# Designing a minibinder for YybP

The target is the uncharacterized lipoprotein YybP from Bacillus subtilis.

Target sequence: CGMLDQVNDGLNYTSEAAGYVEKVKTFAEEAPELAEKAVNDTEAKEKLEAQLESIQKAAADFNELTPPDAAAEIHRTIQEHNETLQKSAEDVLKQAEEGKVSLKELEQSDLVQNAKQITDVMGQIEKLGE

Starting binder sequence: SDEELKKFAEEIVKRAEENGLSESQKAIILKYLFIIMLLQKLGRDTKKLKKRAERVLDEFINS

In silico complex, binder last:
């Protein structure tokens, strides 16, 4: 319908998108410590596995959102990063289940780097206001 | 707050519709509004972007 309907759709979309970006940011901040602890701590290993599963689901859920037309480019940009994130998370989860995960392996996996790229898209968007 | 954000967006929309902006001009305004909404929900300062959106709207109205 009119612009007002698109504003209301945008309020809903941006709530979902912001929630996703914050989840990705939290994951990137917490996962390295969990991976380090997971070598000797079953609780840390289980928390890391849960985070990996959660981030894969969150990325899939974000990809299923329907952006308003004016947000389509932003949405597509994040979707492109999500594909790499999901693949990397699946690989790391498999390694964790096999007892092979460590801080070094996590850092080499590109998973944390991909997560940081998603949060960096928000920094790129902020520059548009300059 | 969400209510203040919605009021800002509704005022911008009201001005755009009252002044008969084209569909492409409306799309540009909506893009600014969505970026403002997203940044504000992420806790970022939106003052400069709000001012820019108002300036762009003014330019469209006076063109």
């Amino acid at each position: 319908c009119g612009m007002l309907d698109q504003v209301n759709d945008g309020l809903n979309y941006t709530s979902e998108a912001a929630g996703y970006v914050e989840k990705v940011k939290t994951f990137a901040e917490e996962a390295p410590e969990l991976a380090e602890k997971a070598v000797n701590d079953t609780e840390a290993k289980e928390k890391l596995e849960a985070q990996l599963e959660s981030i894969q689901k969150a990325a899939a859920d974000f990809n299923e959102l329907t952006p308003p037309d004016a947000a389509a480019e932003i949405h597509r940009t994040i979707q492109e990063h999500n594909e790499t994130l999901q693949k990397s998370a699946e690989d790391v989860l498999k390694q964790a289940e096999e007892g092979k995960v460590s801080l070094k392996e996590l850092e080499q996996s590109d998973l944390v780097q991909n997560a940081k790229q998603i949060t960096d898209v928000m920094g790129q968007i902020e520059k548009l206001g300059e | 707050s969400d209510e203040e954000l919605k009021k800002f967006a509704e005022e911008i929309v009201k001005r755009a519709e009252e002044n008969g902006l084209s569909e492409s001009q409306k799309a540009i305004i909506l893009k600014y509004l969505f970026i403002i909404m997203l940044l504000q929900k992420l806790g970022r300062d939106t003052k400069k972007l709000k001012k820019r959106a108002e300036r762009v709207l003014d330019e469209f109205i006076n063109s």

All structures and effects on binding here are computed predictions, not measurements.

## The binder's first helix and the patch around target Ala70

Design 1. Does predicted binding rise after swapping binder lysine 6 to phenylalanine, valine 13 to leucine, alanine 16 to methionine and glutamate 17 to serine?

Result: No, it falls sharply, and the start remains the running best. Binder Phe6 trades target Leu11 for Leu4, and binder Ser17 loses target Met3. Binder Leu13 reaches further and Met16 keeps its partner, but the added bulk may crowd this helix. No single swap can be blamed.

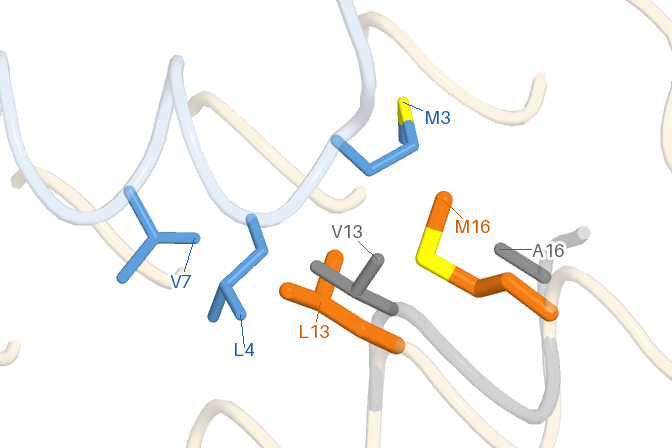
Valine 13 to leucine and alanine 16 to methionine near target Met3, Leu4 and Val7, with old side chains gray, new ones orange and target residues blue. Each close-up shows one of several predicted models, with close polar atoms joined by dashes; some don't hold up in repeat predictions, and the text doesn't count them.

Design 2. Does phenylalanine 34 to isoleucine make the binder stick better in the model?

Result: Yes, predicted binding improves, and this becomes the running best. Binder Ile34 keeps target Ala70 and Ala71 and adds Gly10, while binder Lys41 gains a hydrogen bond to target Thr14. A compact hydrophobic side chain probably fits this glycine and alanine patch better than a ring.

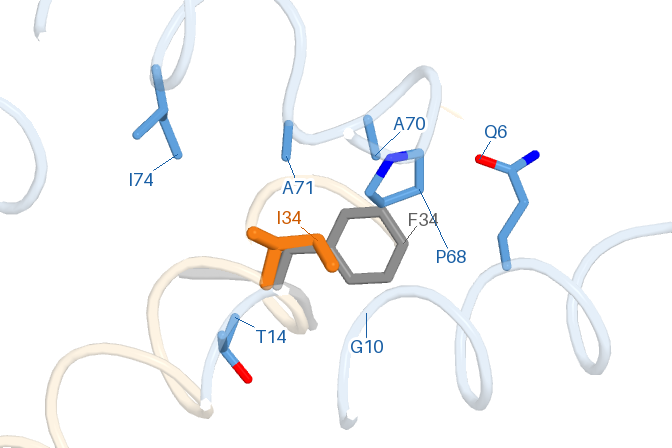
Phenylalanine 34 to isoleucine beside target Gly10, Ala70 and Ala71.

Design 3. How is the bound state affected by swapping binder leucine 5 to aspartate, alanine 9 to aspartate, lysine 31 to threonine and arginine 52 to histidine?

Result: It is predicted to be greatly destabilised. Binder Asp5 loses target Leu11, and binder Asp9 puts a charge against target Val7, probably a costly pairing. Binder His52 also gives up arginine's hydrogen bond to the target's Gly129 backbone.

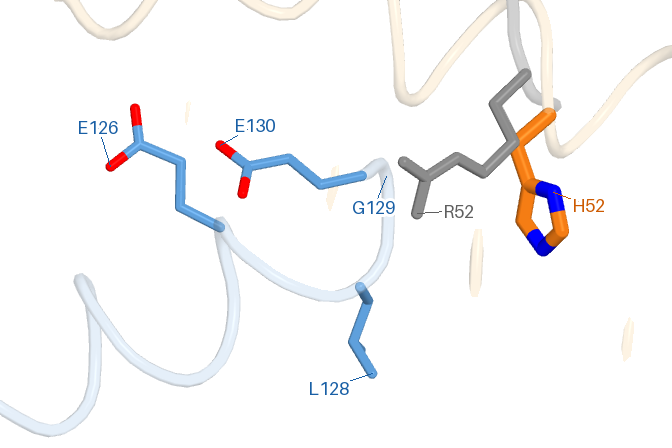
Arginine 52 to histidine near target Leu128, Gly129 and Glu130.

Design 4. Does computed binding rise after swapping binder valine 13 to isoleucine?

Result: No, it falls. Binder Ile13 adds target Val7 to Met3 and Leu4, but the binder's Leu5, Glu17 and Ile34 lose contacts. The extra carbon may nudge the binder out of position.

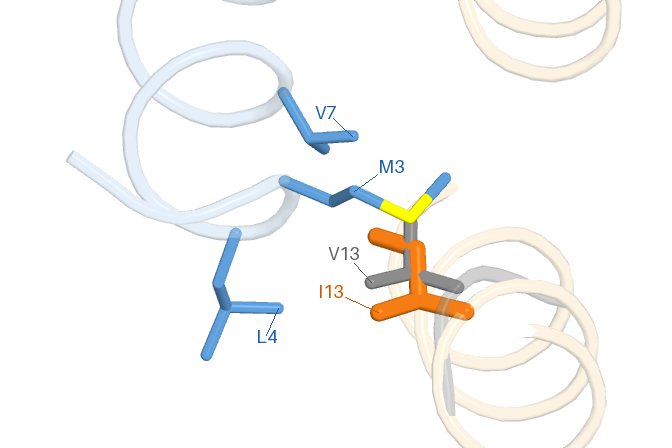
Valine 13 to isoleucine beside target Met3, Leu4 and Val7.

Design 5. Is the binder expected to stick better with glutamate 10 to isoleucine, glutamate 11 to serine, isoleucine 34 to phenylalanine and arginine 52 to lysine?

Result: No, predicted binding is far worse. The restored ring reaches target Gln6 and Pro68, while binder Leu38 loses target Thr14 and Ala17. This fits the earlier preference for isoleucine, although the other swaps may contribute.

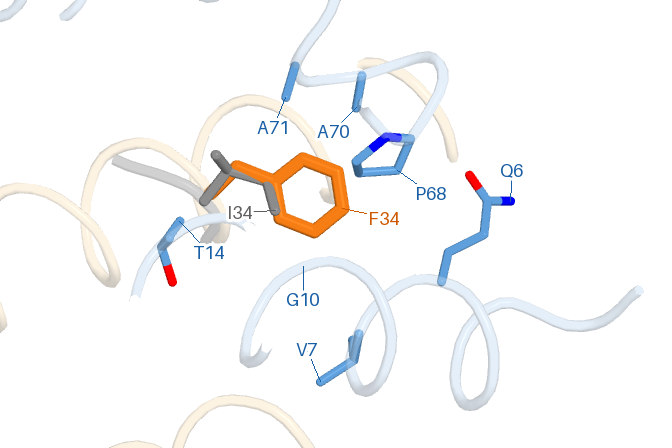
Isoleucine 34 to phenylalanine among target Gln6, Gly10, Pro68 and Ala70.

## The binder's second helix and its neighbours

Design 6. What happens to the bound state on swapping binder lysine 31 to tyrosine and leucine 39 to arginine?

Result: It is slightly destabilised in the model. Binder Arg39 forms salt bridges with target Glu126 and Glu130 but leaves Met122, while binder Tyr31 only grazes the target. Charge pairs that compete with water may not repay the lost hydrophobic contact.

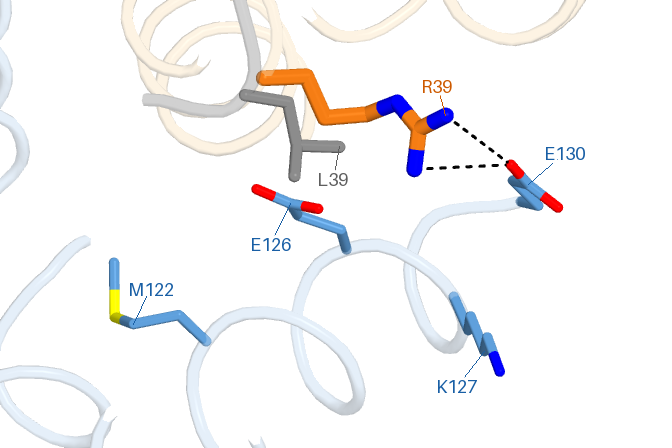
Leucine 39 to arginine near target Met122, Glu126 and Glu130.

Design 7. Does predicted binding rise after swapping binder leucine 30 to tyrosine and arginine 44 to lysine?

Result: No, it stays about flat. Binder Tyr30 hydrogen-bonds to the target backbone at Gln6 and Gly10 but leaves Met3, and binder Lys44 loses the salt bridge to target Glu126. Gains and losses may cancel.

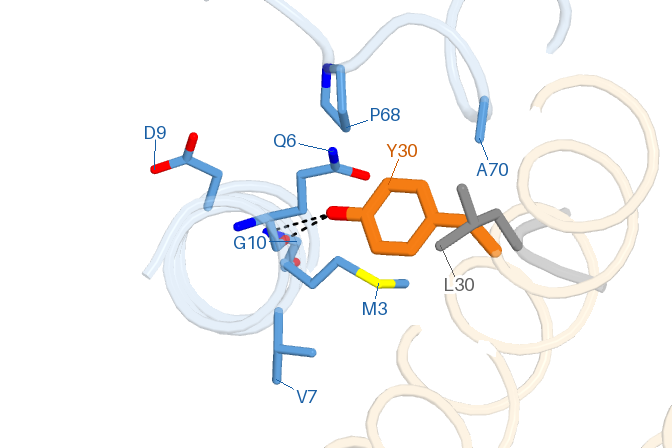
Leucine 30 to tyrosine near target Met3, Gln6 and Gly10.

Design 8. Do alanine 9 to tyrosine, glutamate 10 to valine, leucine 30 to isoleucine and leucine 38 to glutamine tighten the binder's modelled hold?

Result: No, predicted binding is much worse. Binder Gln38 loses target Ala17 and Ala18, bringing a polar amide to a largely hydrophobic site. Binder Tyr9 gains a hydrogen bond to target Asn8 and reaches Leu11, perhaps displacing the binder's Leu5 and Lys6, which lose that residue. Either change could be costly.

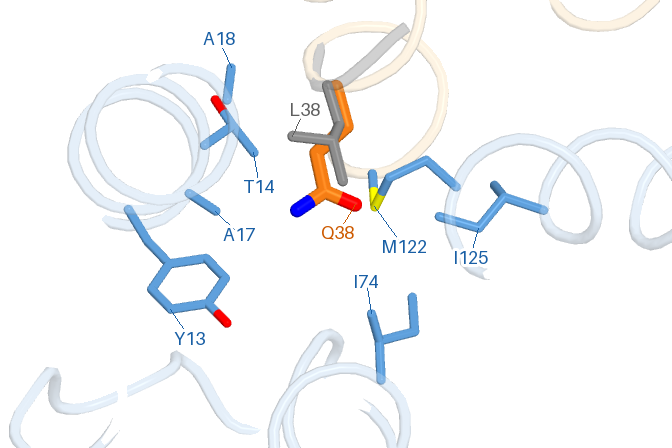
Leucine 38 to glutamine among target Thr14, Ala17, Ala18 and Met122.

Design 9. How does the bound state respond to swapping binder lysine 31 to glutamate and isoleucine 34 to valine?

Result: Its predicted stability is essentially unaltered. Binder Val34 keeps target Ala70 and Ala71 but loses Gly10, while binder Glu31 settles against target Ala70. A smaller branched residue seems tolerated, at least in this pairing.

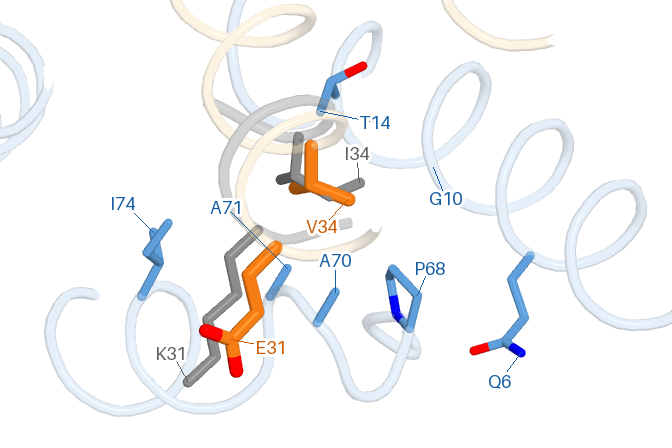
Isoleucine 34 to valine and lysine 31 to glutamate near target Gly10, Ala70 and Ala71.

Design 10. Does computed binding rise after swapping binder arginine 52 to lysine?

Result: No, it stays roughly level. Lysine loses the hydrogen bond to the target's Gly129 backbone and merely brushes that end of the chain, suggesting the bond is dispensable.

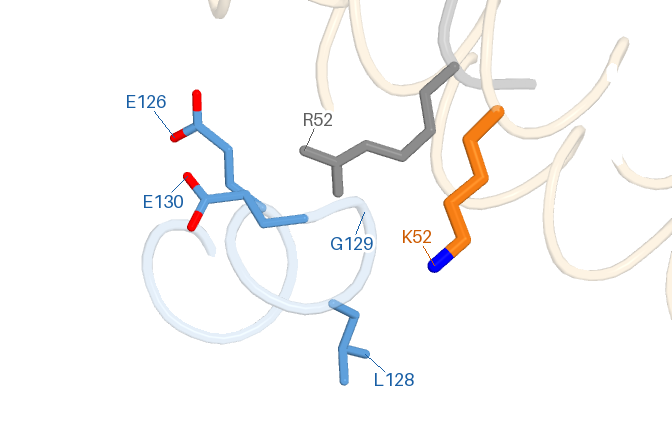
Arginine 52 to lysine near target Leu128, Gly129 and Glu130.

Design 11. Is the binder predicted to stick better with valine 13 to phenylalanine, leucine 30 to methionine, lysine 41 to asparagine and arginine 52 to leucine?

Result: No, predicted binding stays roughly where it was. Binder Asn41 touches target Ala18 but loses lysine's hydrogen bonds to target Leu11, Thr14 and Ser15. Binder Phe13 meets target Met3 and Gln6, so bulk there is not always harmful. The contacts do not clearly explain the balance.

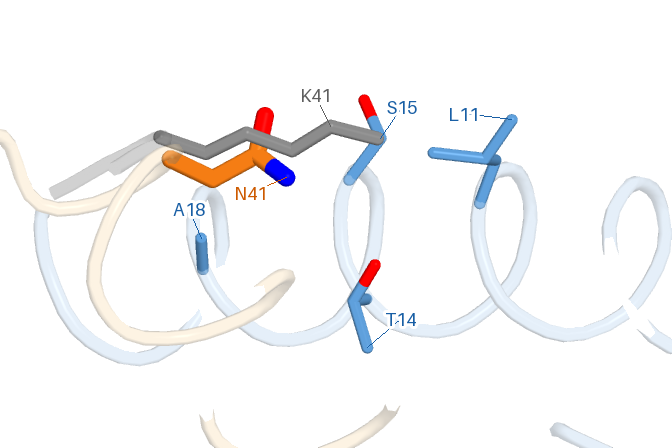
Lysine 41 to asparagine near target Leu11, Thr14, Ser15 and Ala18.

Design 12. How would you characterise the bound state after swapping binder isoleucine 35 to proline and leucine 42 to alanine?

Result: It is predicted to be slightly stabilised, and both swaps join the running best. Binder Pro35 meets target Ile74 instead of Ile125, and binder Ala42 keeps only target Met122. The binder's Leu39 and Leu49 gain target Ile125 and Leu128, respectively. Proline usually strains a helix, but these smaller residues may let it settle differently. Neither swap is tested alone.

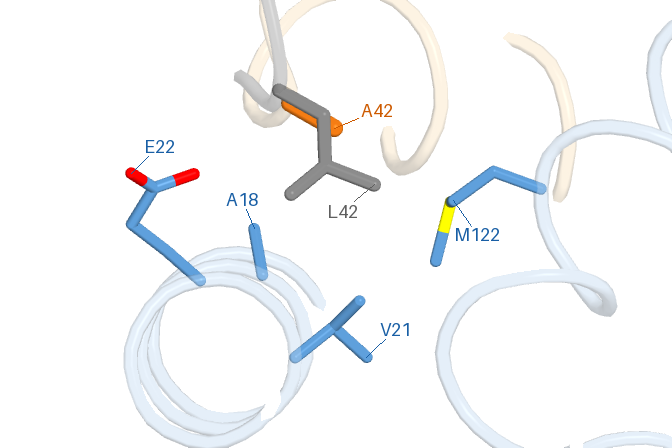
Leucine 42 to alanine near target Ala18, Val21, Glu22 and Met122.

## The two ends of the target chain

Design 13. Does predicted binding rise after swapping binder lysine 6 to arginine, glutamate 10 to threonine, leucine 30 to methionine and lysine 41 to alanine?

Result: No, it stays about flat. Binder Arg6 adds a hydrogen bond to target Asn8, and binder Met30 reaches target Val7. Binder Ala41 loses the hydrogen bonds to target Leu11 and Ser15, possibly offsetting those gains.

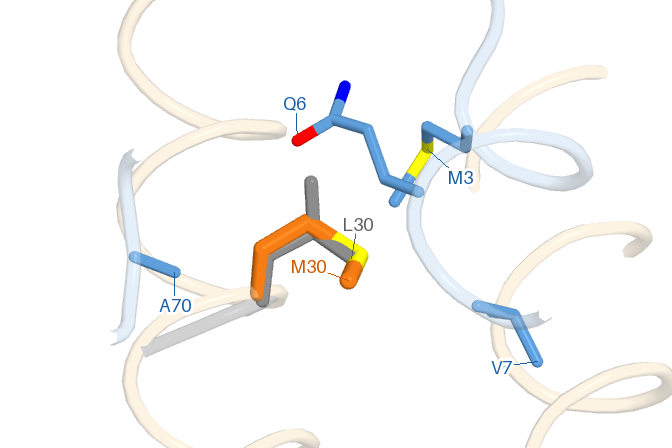
Leucine 30 to methionine near target Met3, Gln6 and Val7.

Design 14. Do lysine 6 to arginine, leucine 30 to methionine, aspartate 45 to serine and arginine 52 to lysine make the modelled binder stick better?

Result: Yes, predicted binding improves slightly, and all four swaps join the running best. The binder's Arg6 and Met30 repeat their gains, now with Lys41 retained, which may explain the difference from design 13. Binder Ser45 also removes a negative charge near target Glu126, so the credit cannot be assigned.

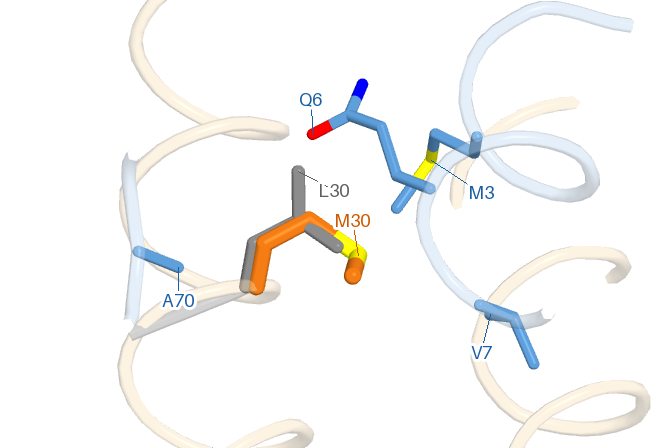
Leucine 30 to methionine beside target Met3, Gln6, Val7 and Ala70.

Design 15. What is the impact on the bound state of swapping binder lysine 14 to methionine and lysine 26 to glutamine?

Result: Its computed stability is about the same. Binder position 14 has no lasting target contact either way, and binder Gln26 lies against target Met3 as lysine did.

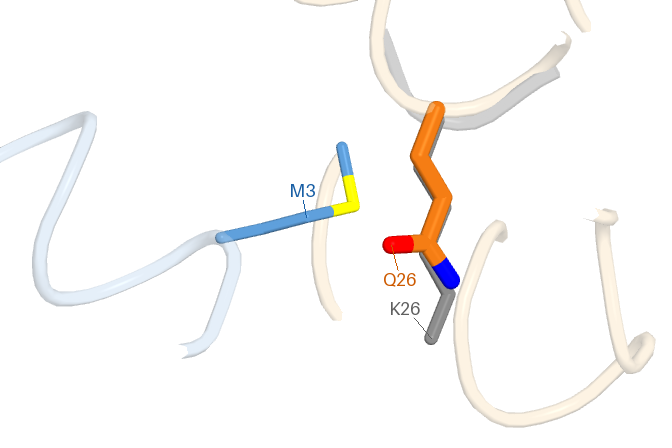
Lysine 26 to glutamine beside target Met3.

Design 16. Does predicted binding rise after swapping binder lysine 48 to tyrosine and leucine 49 to asparagine?

Result: No, it falls. Binder Asn49 exchanges hydrophobic contact with target Leu128 for a hydrogen bond to the target's Ile125 backbone, and binder Pro35 loses target Ile74 and Leu128. Binder Tyr48 stays peripheral, so losing leucine is the likelier cause.

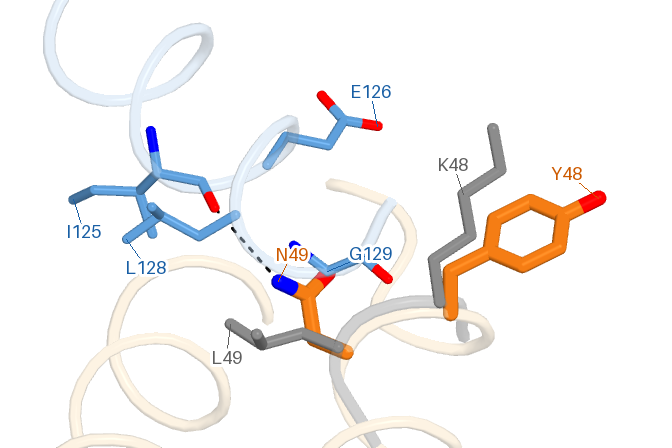
Leucine 49 to asparagine and lysine 48 to tyrosine near target Ile125, Leu128 and Gly129.

## The whole interface

Design 14 is the overall best. It also carries the swaps from designs 2 and 12, and is predicted to bind far better than the start.

Final binder sequence: SDEELRKFAEEIVKRAEENGLSESQKAIIMKYLIPIMLLQKAGRSTKKLKKKAERVLDEFINS

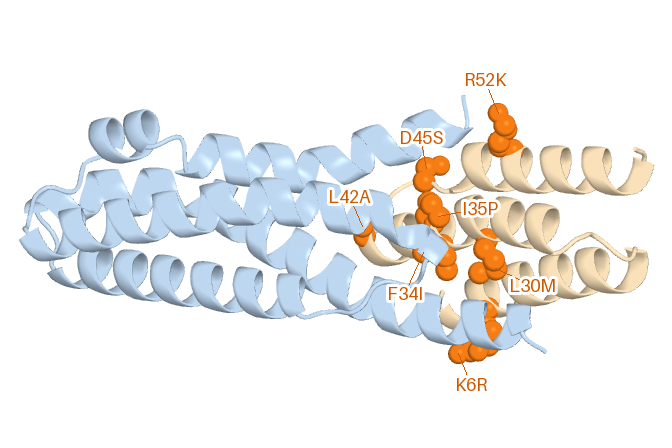
The final complex, with the target pale blue, the binder pale orange and side chains that differ from the start as orange spheres.

The predictions favour a hydrophobic face on the binder's second helix. Binder position 34 suits a compact branched side chain against target Gly10, Ala70 and Ala71. The binder's Met37, Leu38 and Leu39 span the target from Val7 and Thr14 to Met122 and Ile125, with the binder's Pro35 and Ala42 slightly favoured as a pair.

On the flanks, the favoured binder keeps Leu5, Ala9, Val13 and Met30 along target Met3, Leu4, Val7 and Leu11, and its Leu49 against target Leu128. The binder's long polar Arg6, Lys41 and Arg44 reach target Asn8, Ser15 and Glu126, respectively, though some designs lose the latter two bonds at no net predicted cost.

The predictions argue against phenylalanine at binder position 34 and isoleucine at 13. Less directly, since those swaps came in groups, they discourage charged or polar residues at binder positions 5, 9, 38 and 49, and mildly at 39.